# Designing a minibinder for a DUF4433 protein

The target was a DUF4433 domain-containing protein from the Rhizobium/Agrobacterium group.

Target sequence: MVEPFDQWDIQPFGKLKPIPYTARFSLAEYETIKKGFIPNCMEDKWVIFFAAHSLFLHRSWTGAAVYRVDFSEKSNTFNVKHAYVDASVCQRDNNAYDAAILSFLIDNILLSRHSPFPMLEANKNLPSGAYQHHIAGTGYREISFKPPRPWWRFWEKDH

Starting binder: MSAKEKALKKAKMLEEKLKKAVEEGKVKDAEDQVKLLRKFRKEFMKEVGEESPEYIIFQFKMGKVFKKYMELIKKQ

Folding the sequences together gives this model.
């Protein structure tokens, strides 16, 4: 059953902060991404829409703007040109984690894949499944998030 | 009592009221409680923060009760 979308006031983006999300999509995948996602019930956490060459991800409860992805086309392949998180929402200065979350959301909500949910160590203090539910709902396998390290960081204490 | 403590107490009360209405099959009562929960959720989020453990746990518990509510109204 689809709840009326007009009950969630879509908020504008604030200050965009770049995040290191990269991906390549086929034409078929890109066409699916362009359809976006309209919440069907209280447990659908995102409203997602596409305009021009950009995808916008908002929290369904508040309409809060969270992620933006700009695409470019090269030879029938559609690449992420830029990805952003709204700085007012992203208080955890962890752009690599935001990129992992964004990748998870596109894969599972839009492309109907079964990518595991990335768990940040700080969120493991919550009841099992609670953070995943907060972001995406339930039923996903979880995997510990480990940020990629630049090669020069191998010689430094990390943390 | 602080505003945060008042909000936590109200969250528990509303959760229990919805749970009871759903368990008893009282569709109108459950519907009324869902409306109150939608309104309260915004207030609770503002008070404790969307990323707070309190809000995340509240939403997690309510998700389980809401599933049972949806099953109840499908029988209508």
């Amino acid at each position: 059953m689809v709840e009326p979308f007009d009950q969630w006031d879509i908020q504008p983006f604030g200050k965009l902060k770049p995040i290191p999300y990269t991906a390549r999509f086929s034409l078929a995948e890109y066409e699916t991404i362009k359809k976006g996602f309209i919440p069907n019930c209280m447990e659908d956490k995102w409203v997602i829409f596409f305009a021009a060459h950009s995808l916008f991800l908002h929290r369904s409860w508040t309409g809060a703007a969270v992620y933006r992805v700009d695409f470019s086309e090269k030879s029938n392949t559609f690449n992420v040109k830029h990805a952003y998180v709204d700085a007012s929402v992203c208080q955890r200065d962890n752009n690599a984690y935001d990129a992992a979350i964004l990748s998870f959301l596109i894969d599972n909500i839009l492309l109907s894949r079964h990518s595991p949910f990335p768990m940040l160590e700080a969120n493991k203090n919550l009841p099992s499944g609670a953070y995943q539910h907060h972001i995406a709902g339930t039923g996903y396998r979880e995997i510990s998030f480990k940020p990629p390290r630049p090669w020069w960081r191998f010689w430094e204490k990390d943390h | 009592m602080s505003a945060k403590e008042k909000a936590l107490k109200k969250a528990k009360m509303l959760e229990e009221k919805l749970k009871k209405a759903v368990e008893e099959g009282k569709v109108k009562d459950a519907e009324d409680q869902v409306k109150l929960l939608r309104k309260f959720r915004k207030e609770f989020m503002k008070e404790v923060g969307e990323e707070s453990p309190e809000y995340i746990i509240f939403q997690f518990k309510m998700g389980k009760v809401f599933k049972k509510y949806m099953e109840l109204i499908k029988k209508q």

Nothing was measured in a lab: every structure and outcome here was computed.

## The binder's loop and third helix

Round one combined R41G, E50R and F60I, and the predicted hold on the target loosened drastically. In the starting design, our first baseline, the binder's Arg41 lay against target Trp61, Glu50 formed a salt bridge with target Arg59, and Phe60 rested on target Pro127, Gly129, Ala130 and His133. The variant could not be placed reliably. Lost packing or charge repulsion at target Arg59 might be responsible.

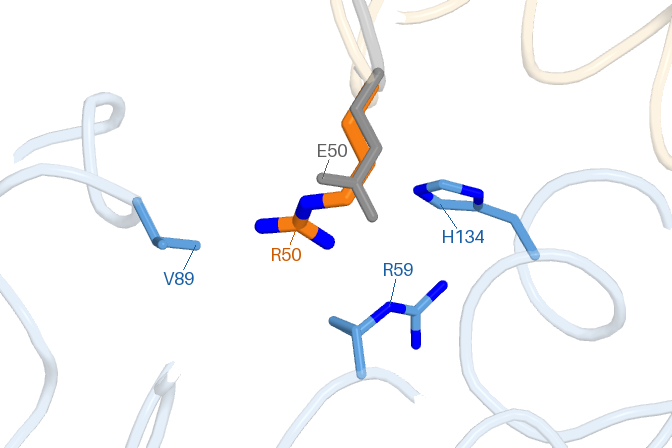
E50R overlaid on the baseline pose near target Arg59, Val89 and His134, with the old side chain gray, the new one orange and target residues blue. Dashes in these pictures mark polar contacts in a single prediction; a bond that most other predictions lack is treated as absent in the text.

Round two brought E50S, P53V and Q59R, a set predicted to underperform the baseline. Binder Val53 settled against target Leu126, but Ser50 gave up the salt bridge. The binder's new Arg59 reached the target's Met42 backbone and Trp61 while approaching target Lys45, so unfavorable electrostatics may have outweighed the added contacts.

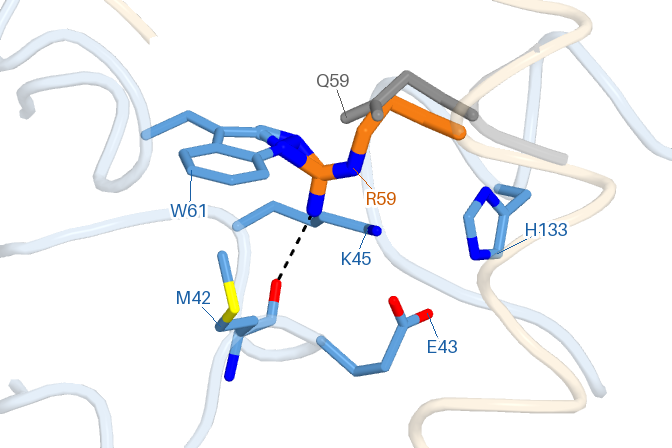
Q59R with target Met42, Glu43, Lys45, Trp61 and His133.

Next came E50D, F60P and G63L, and modelled affinity worsened. Binder Asp50 kept the salt bridge and added hydrogen bonds to target His134, while Leu63 met target Met42 and Trp61 in a shifted pose. Pro60, however, retained only target His133 from the phenylalanine's patch, and proline can also distort a helix.

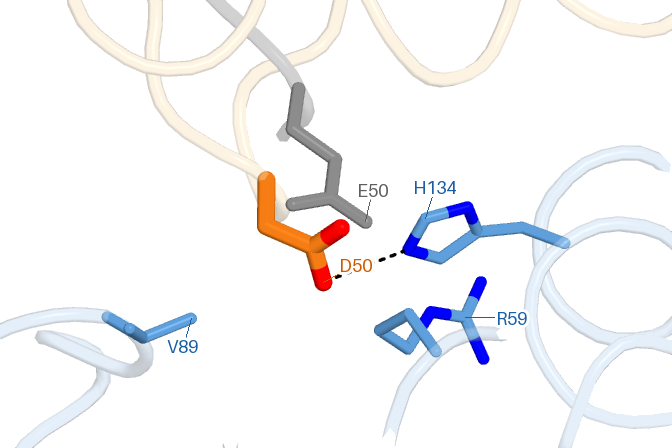
E50D with target Arg59, Val89 and His134.

With G63I and F66V included, the binder was expected to trail the baseline. Its Ile63 leaned on target Glu43 and His133, which glycine had only grazed, but Val66 lost the phenylalanine's contact with target Met42. Valine was probably too short, although isoleucine may also have been unwelcome.

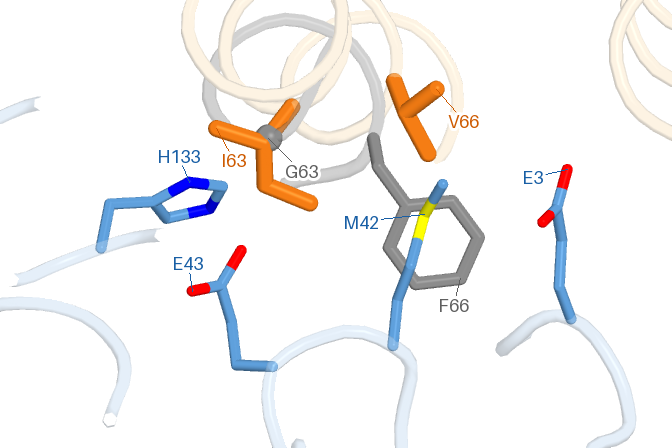
G63I and F66V with target Glu3, Met42, Glu43 and His133.

As a result of I56E and F60W, predicted affinity fell sharply. Binder Ile56 had nestled against target Leu126, Ala130 and His134, beside the Phe60 patch, and now no dependable pose emerged. Burying a charge on that largely nonpolar surface would be costly, and the larger ring may have added strain.

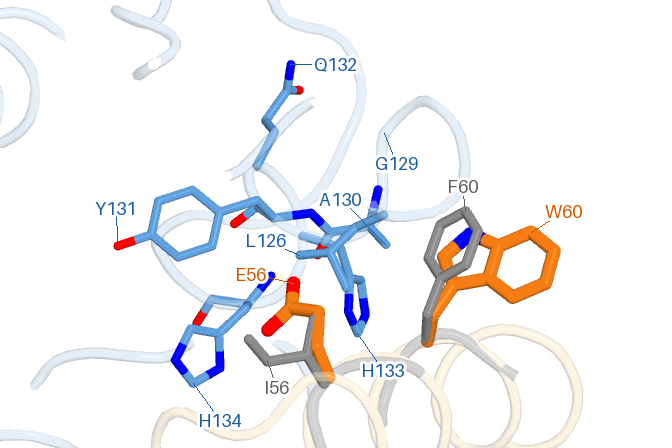
I56E and F60W overlaid on the baseline pose, with target Leu126 and Gly129 through His134.

Incorporating E50M in round six left computed affinity about the same. The binder traded its salt bridge for packing against target Arg59, Val66, Val89 and Cys90. The pose shifted, and its Lys42 and Glu51 paired with target Asp9 and Arg92, respectively. Apparently this site could accept a hydrophobic side chain in place of a charge. The starting design remained the baseline.

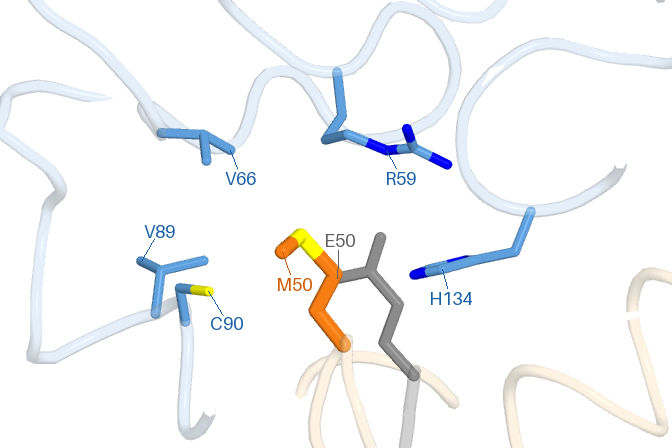
E50M with target Arg59, Val66, Val89, Cys90 and His134.

## Around target Met42 and His134

With M70E in place, the predicted grip tightened. Binder Met70 had made no consistent contact, whereas glutamate lay against target Met42 and hydrogen-bonded to its backbone. A carboxylate suits an exposed backbone amide, which may explain the gain. This design became the baseline.

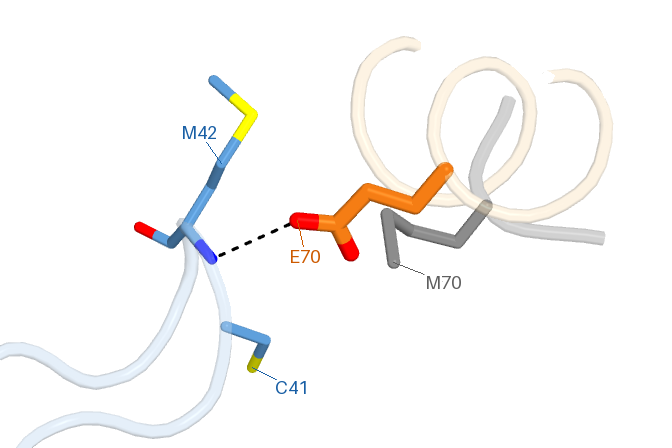
M70E with target Cys41 and Met42.

Round eight's swaps, E50G, F66N and E70R, ranked below that baseline in the predictions. Binder Gly50 had no side chain to pair with target Arg59, and neither Asn66 nor Arg70 stayed in touch with target Met42. Each swap removed an interaction, so the blame could not be assigned to one.

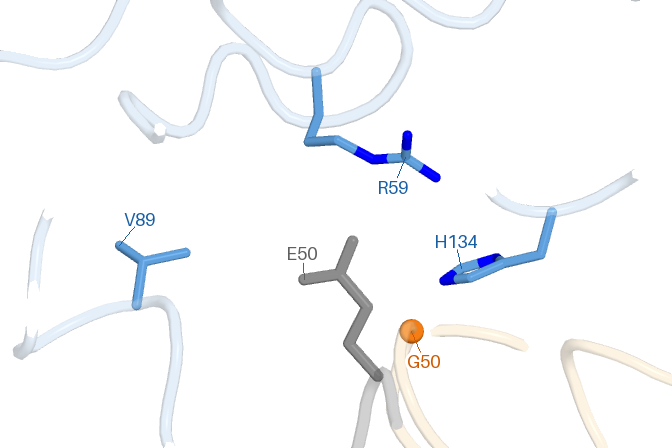
E50G with target Arg59, Val89 and His134.

Then came A30F, E31R and E50L, and predicted affinity improved. Binder Leu50 replaced the salt bridge with packing on target Arg59 and Val89, and its backbone hydrogen-bonded to target His134. Positions 30 and 31 made no lasting contact, though the second helix gained packing on target Trp61 and Thr62. Since methionine at 50 had been neutral, hydrophobicity there did not by itself explain the gain. All three swaps were carried forward.

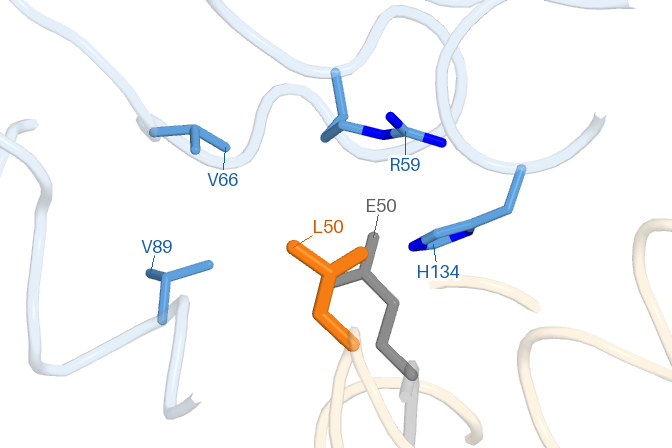
E50L with target Arg59, Val66, Val89 and His134.

Carrying E51D and Y69F, the binder was expected to fall short of the new baseline. Its Asp51 still reached target Arg92 and His134, but lost glutamate's packing on target Cys90 and its packing and hydrogen bond with Tyr131. Neither ring at binder position 69 engaged the target consistently, so the shorter acid was the likelier cause.

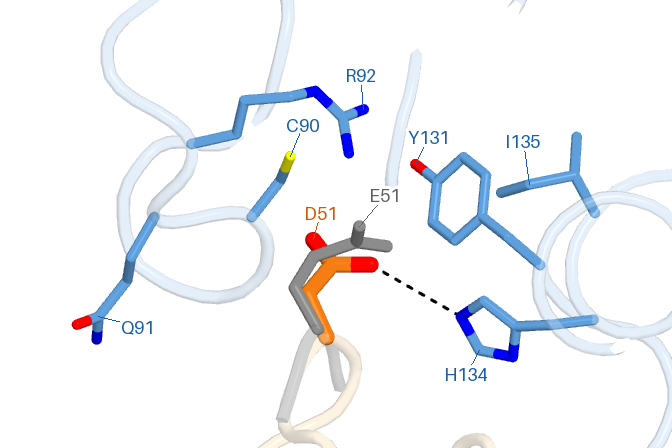
E51D with target Cys90, Gln91, Arg92, Tyr131, His134 and Ile135.

## Target Trp61 and the surrounding surface

Following R41F and Y55F in round eleven, modelled affinity rose. Binder Arg41 had touched target Trp61 and Thr62; phenylalanine kept only Trp61, where two aromatic rings could plausibly pack well. Binder Phe55 eased away from target His134, while Gln59 gained a hydrogen bond to target Arg59 and Tyr69 reached target Met42. Both swaps entered the baseline.

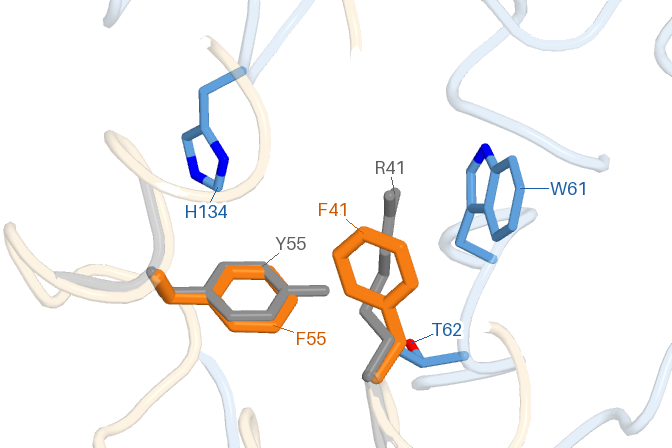
R41F and Y55F with target Trp61, Thr62 and His134.

Introducing K28R and F41R cut predicted affinity severely. Binder position 28 stayed clear of the target, and the restored Arg41 still lay on target Trp61. Elsewhere, the binder's Val34 left target Met42, and its Gln59 lost hydrogen bonds to target Arg59 and His134. Suspicion fell on position 41.

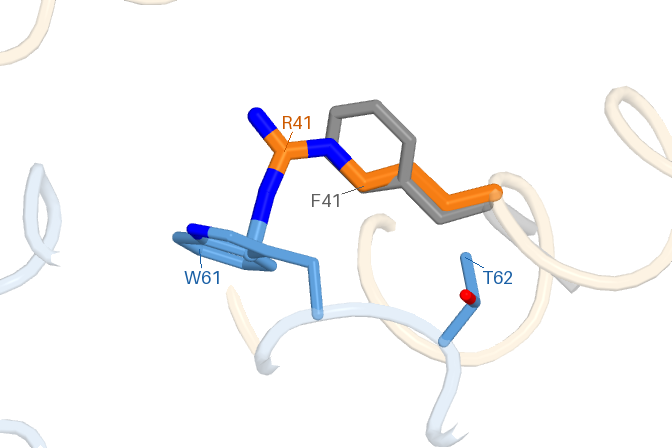
F41R with target Trp61 and Thr62.

With R38N, F60W and Y69F present, the computed hold slackened. Binder Asn38 maintained contact with target Trp61, but Trp60 missed target Gly129, and Phe69 lost the tyrosine's contact with target Met42. Tryptophan at 60 could therefore be accommodated, though perhaps less snugly than phenylalanine.

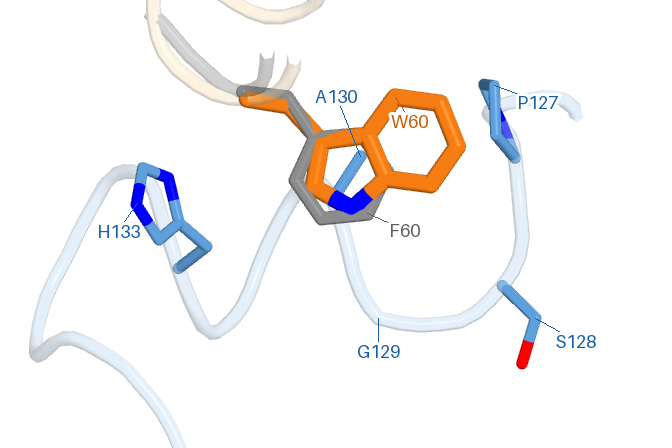
F60W with target Pro127, Ser128, Gly129, Ala130 and His133.

The set K42T, I56N and G63S was predicted to perform far below the baseline. Binder Lys42 had formed a salt bridge with target Asp9, Ile56 had covered target Leu126, Ala130, Tyr131 and His134, and Gly63 had only skimmed the surface. No trustworthy pose remained. As in round five, a polar residue at 56 accompanied the collapse, suggesting a need for nonpolar packing there, though neither round isolated it.

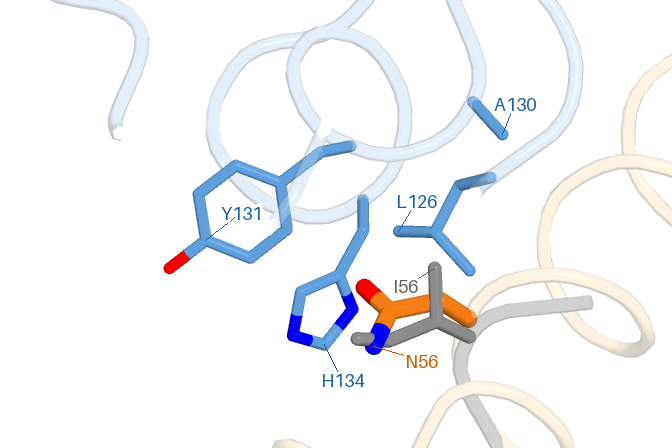
I56N with target Leu126, Ala130, Tyr131 and His134.

Round fifteen tested F41R alone, and predicted affinity worsened greatly. Arginine again touched target Trp61, but the binder's Phe30 and Val34 lost target Met42, and its Leu37 lost Trp61. This swap was thus enough to account for round twelve. In this background, Phe41 seemed to help seat the whole second helix.

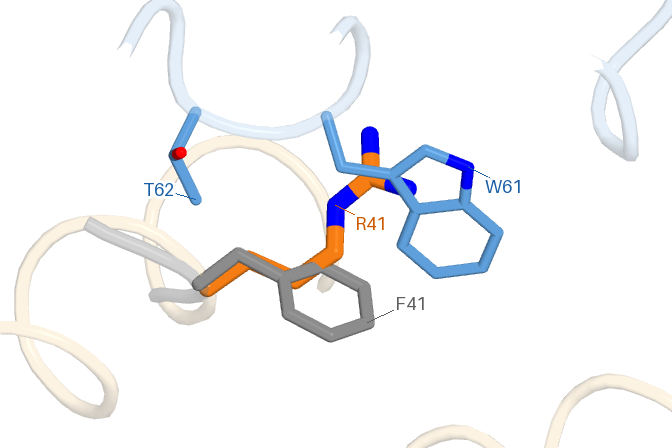
F41R with target Trp61 and Thr62.

Once V34L and F55W were included, the binder lagged the baseline in the predictions. Its Leu34 kept valine's partners, target Met42 and Trp61, and Trp55 pressed on target Thr62, which phenylalanine had only brushed. Yet binder Leu37 and Arg38 came off target Trp61, and Met45 left target Ala64. The added bulk may have nudged the helix away.

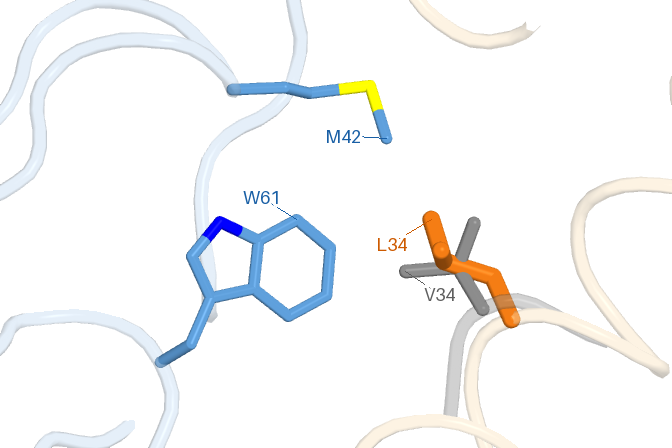
V34L with target Met42 and Trp61.

## The loop beside target Arg92

As a result of E51R, expected affinity decreased. Binder Glu51 had paired with target Arg92 and hydrogen-bonded to target Tyr131 and His134. Arginine instead found target Val89, Cys90 and Gln91, and a salt bridge with Asp98. Those contacts apparently did not make up for the original network, which suited a negative charge.

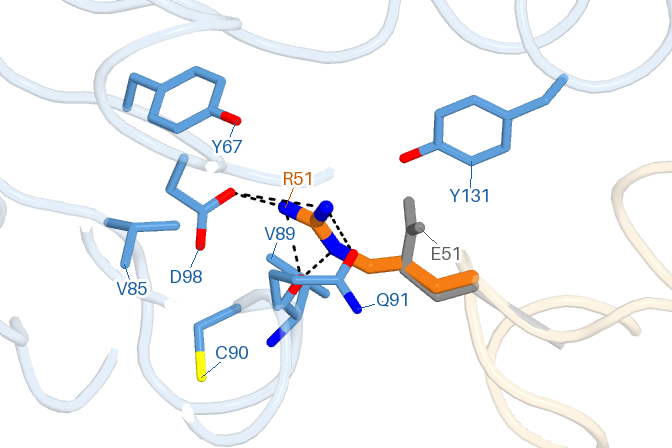
E51R with target Tyr67, Val85, Val89, Cys90, Gln91, Asp98 and Tyr131.

## What this target wants

The best design came from round eleven and carried A30F, E31R, R41F, E50L, Y55F and M70E. It was predicted to bind far better than the start, with a confidently modelled interface.

Final binder: MSAKEKALKKAKMLEEKLKKAVEEGKVKDFRDQVKLLRKFFKEFMKEVGLESPEFIIFQFKMGKVFKKYEELIKKQ

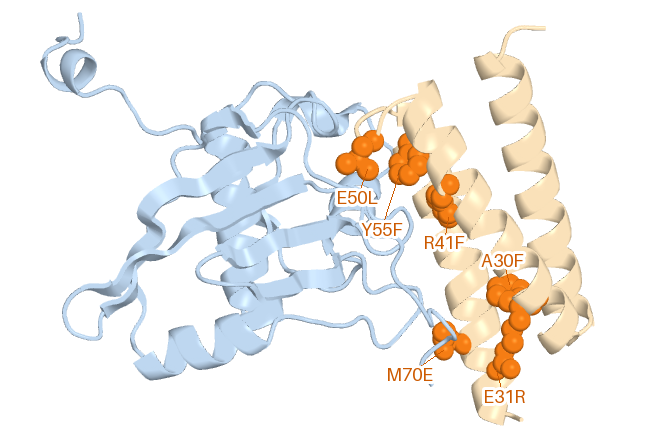
The final complex, with the target pale blue, the binder pale orange and side chains changed from the start as orange spheres.

The predictions favored hydrophobic cover for target Trp61 and Met42. The clearest case was binder Phe41 on Trp61, supported across this patch by Phe30, Val34, Leu37, Phe66 and Tyr69. Binder Glu70 helped when introduced, although its Met42 contact was not evident in the final model.

On the target's stretch from Leu126 to His134, they favored nonpolar binder residues: Ile56, Ile57 and Phe60. The binder's loop did well with leucine at 50, although the salt bridge there was replaceable by methionine without a predicted gain, and it preferred glutamate at 51, facing target Arg92 and Tyr131. Binder Lys42 and Gln59 supplied polar links to target Asp9 and Arg59, respectively.

The predictions argued most directly against arginine at binder positions 41 and 51. More tentatively, because these swaps came in groups, they discouraged polar residues at 56, replacing Phe60 or Gly63, shortening Glu51 or Phe66, and adding bulk at 34 and 55.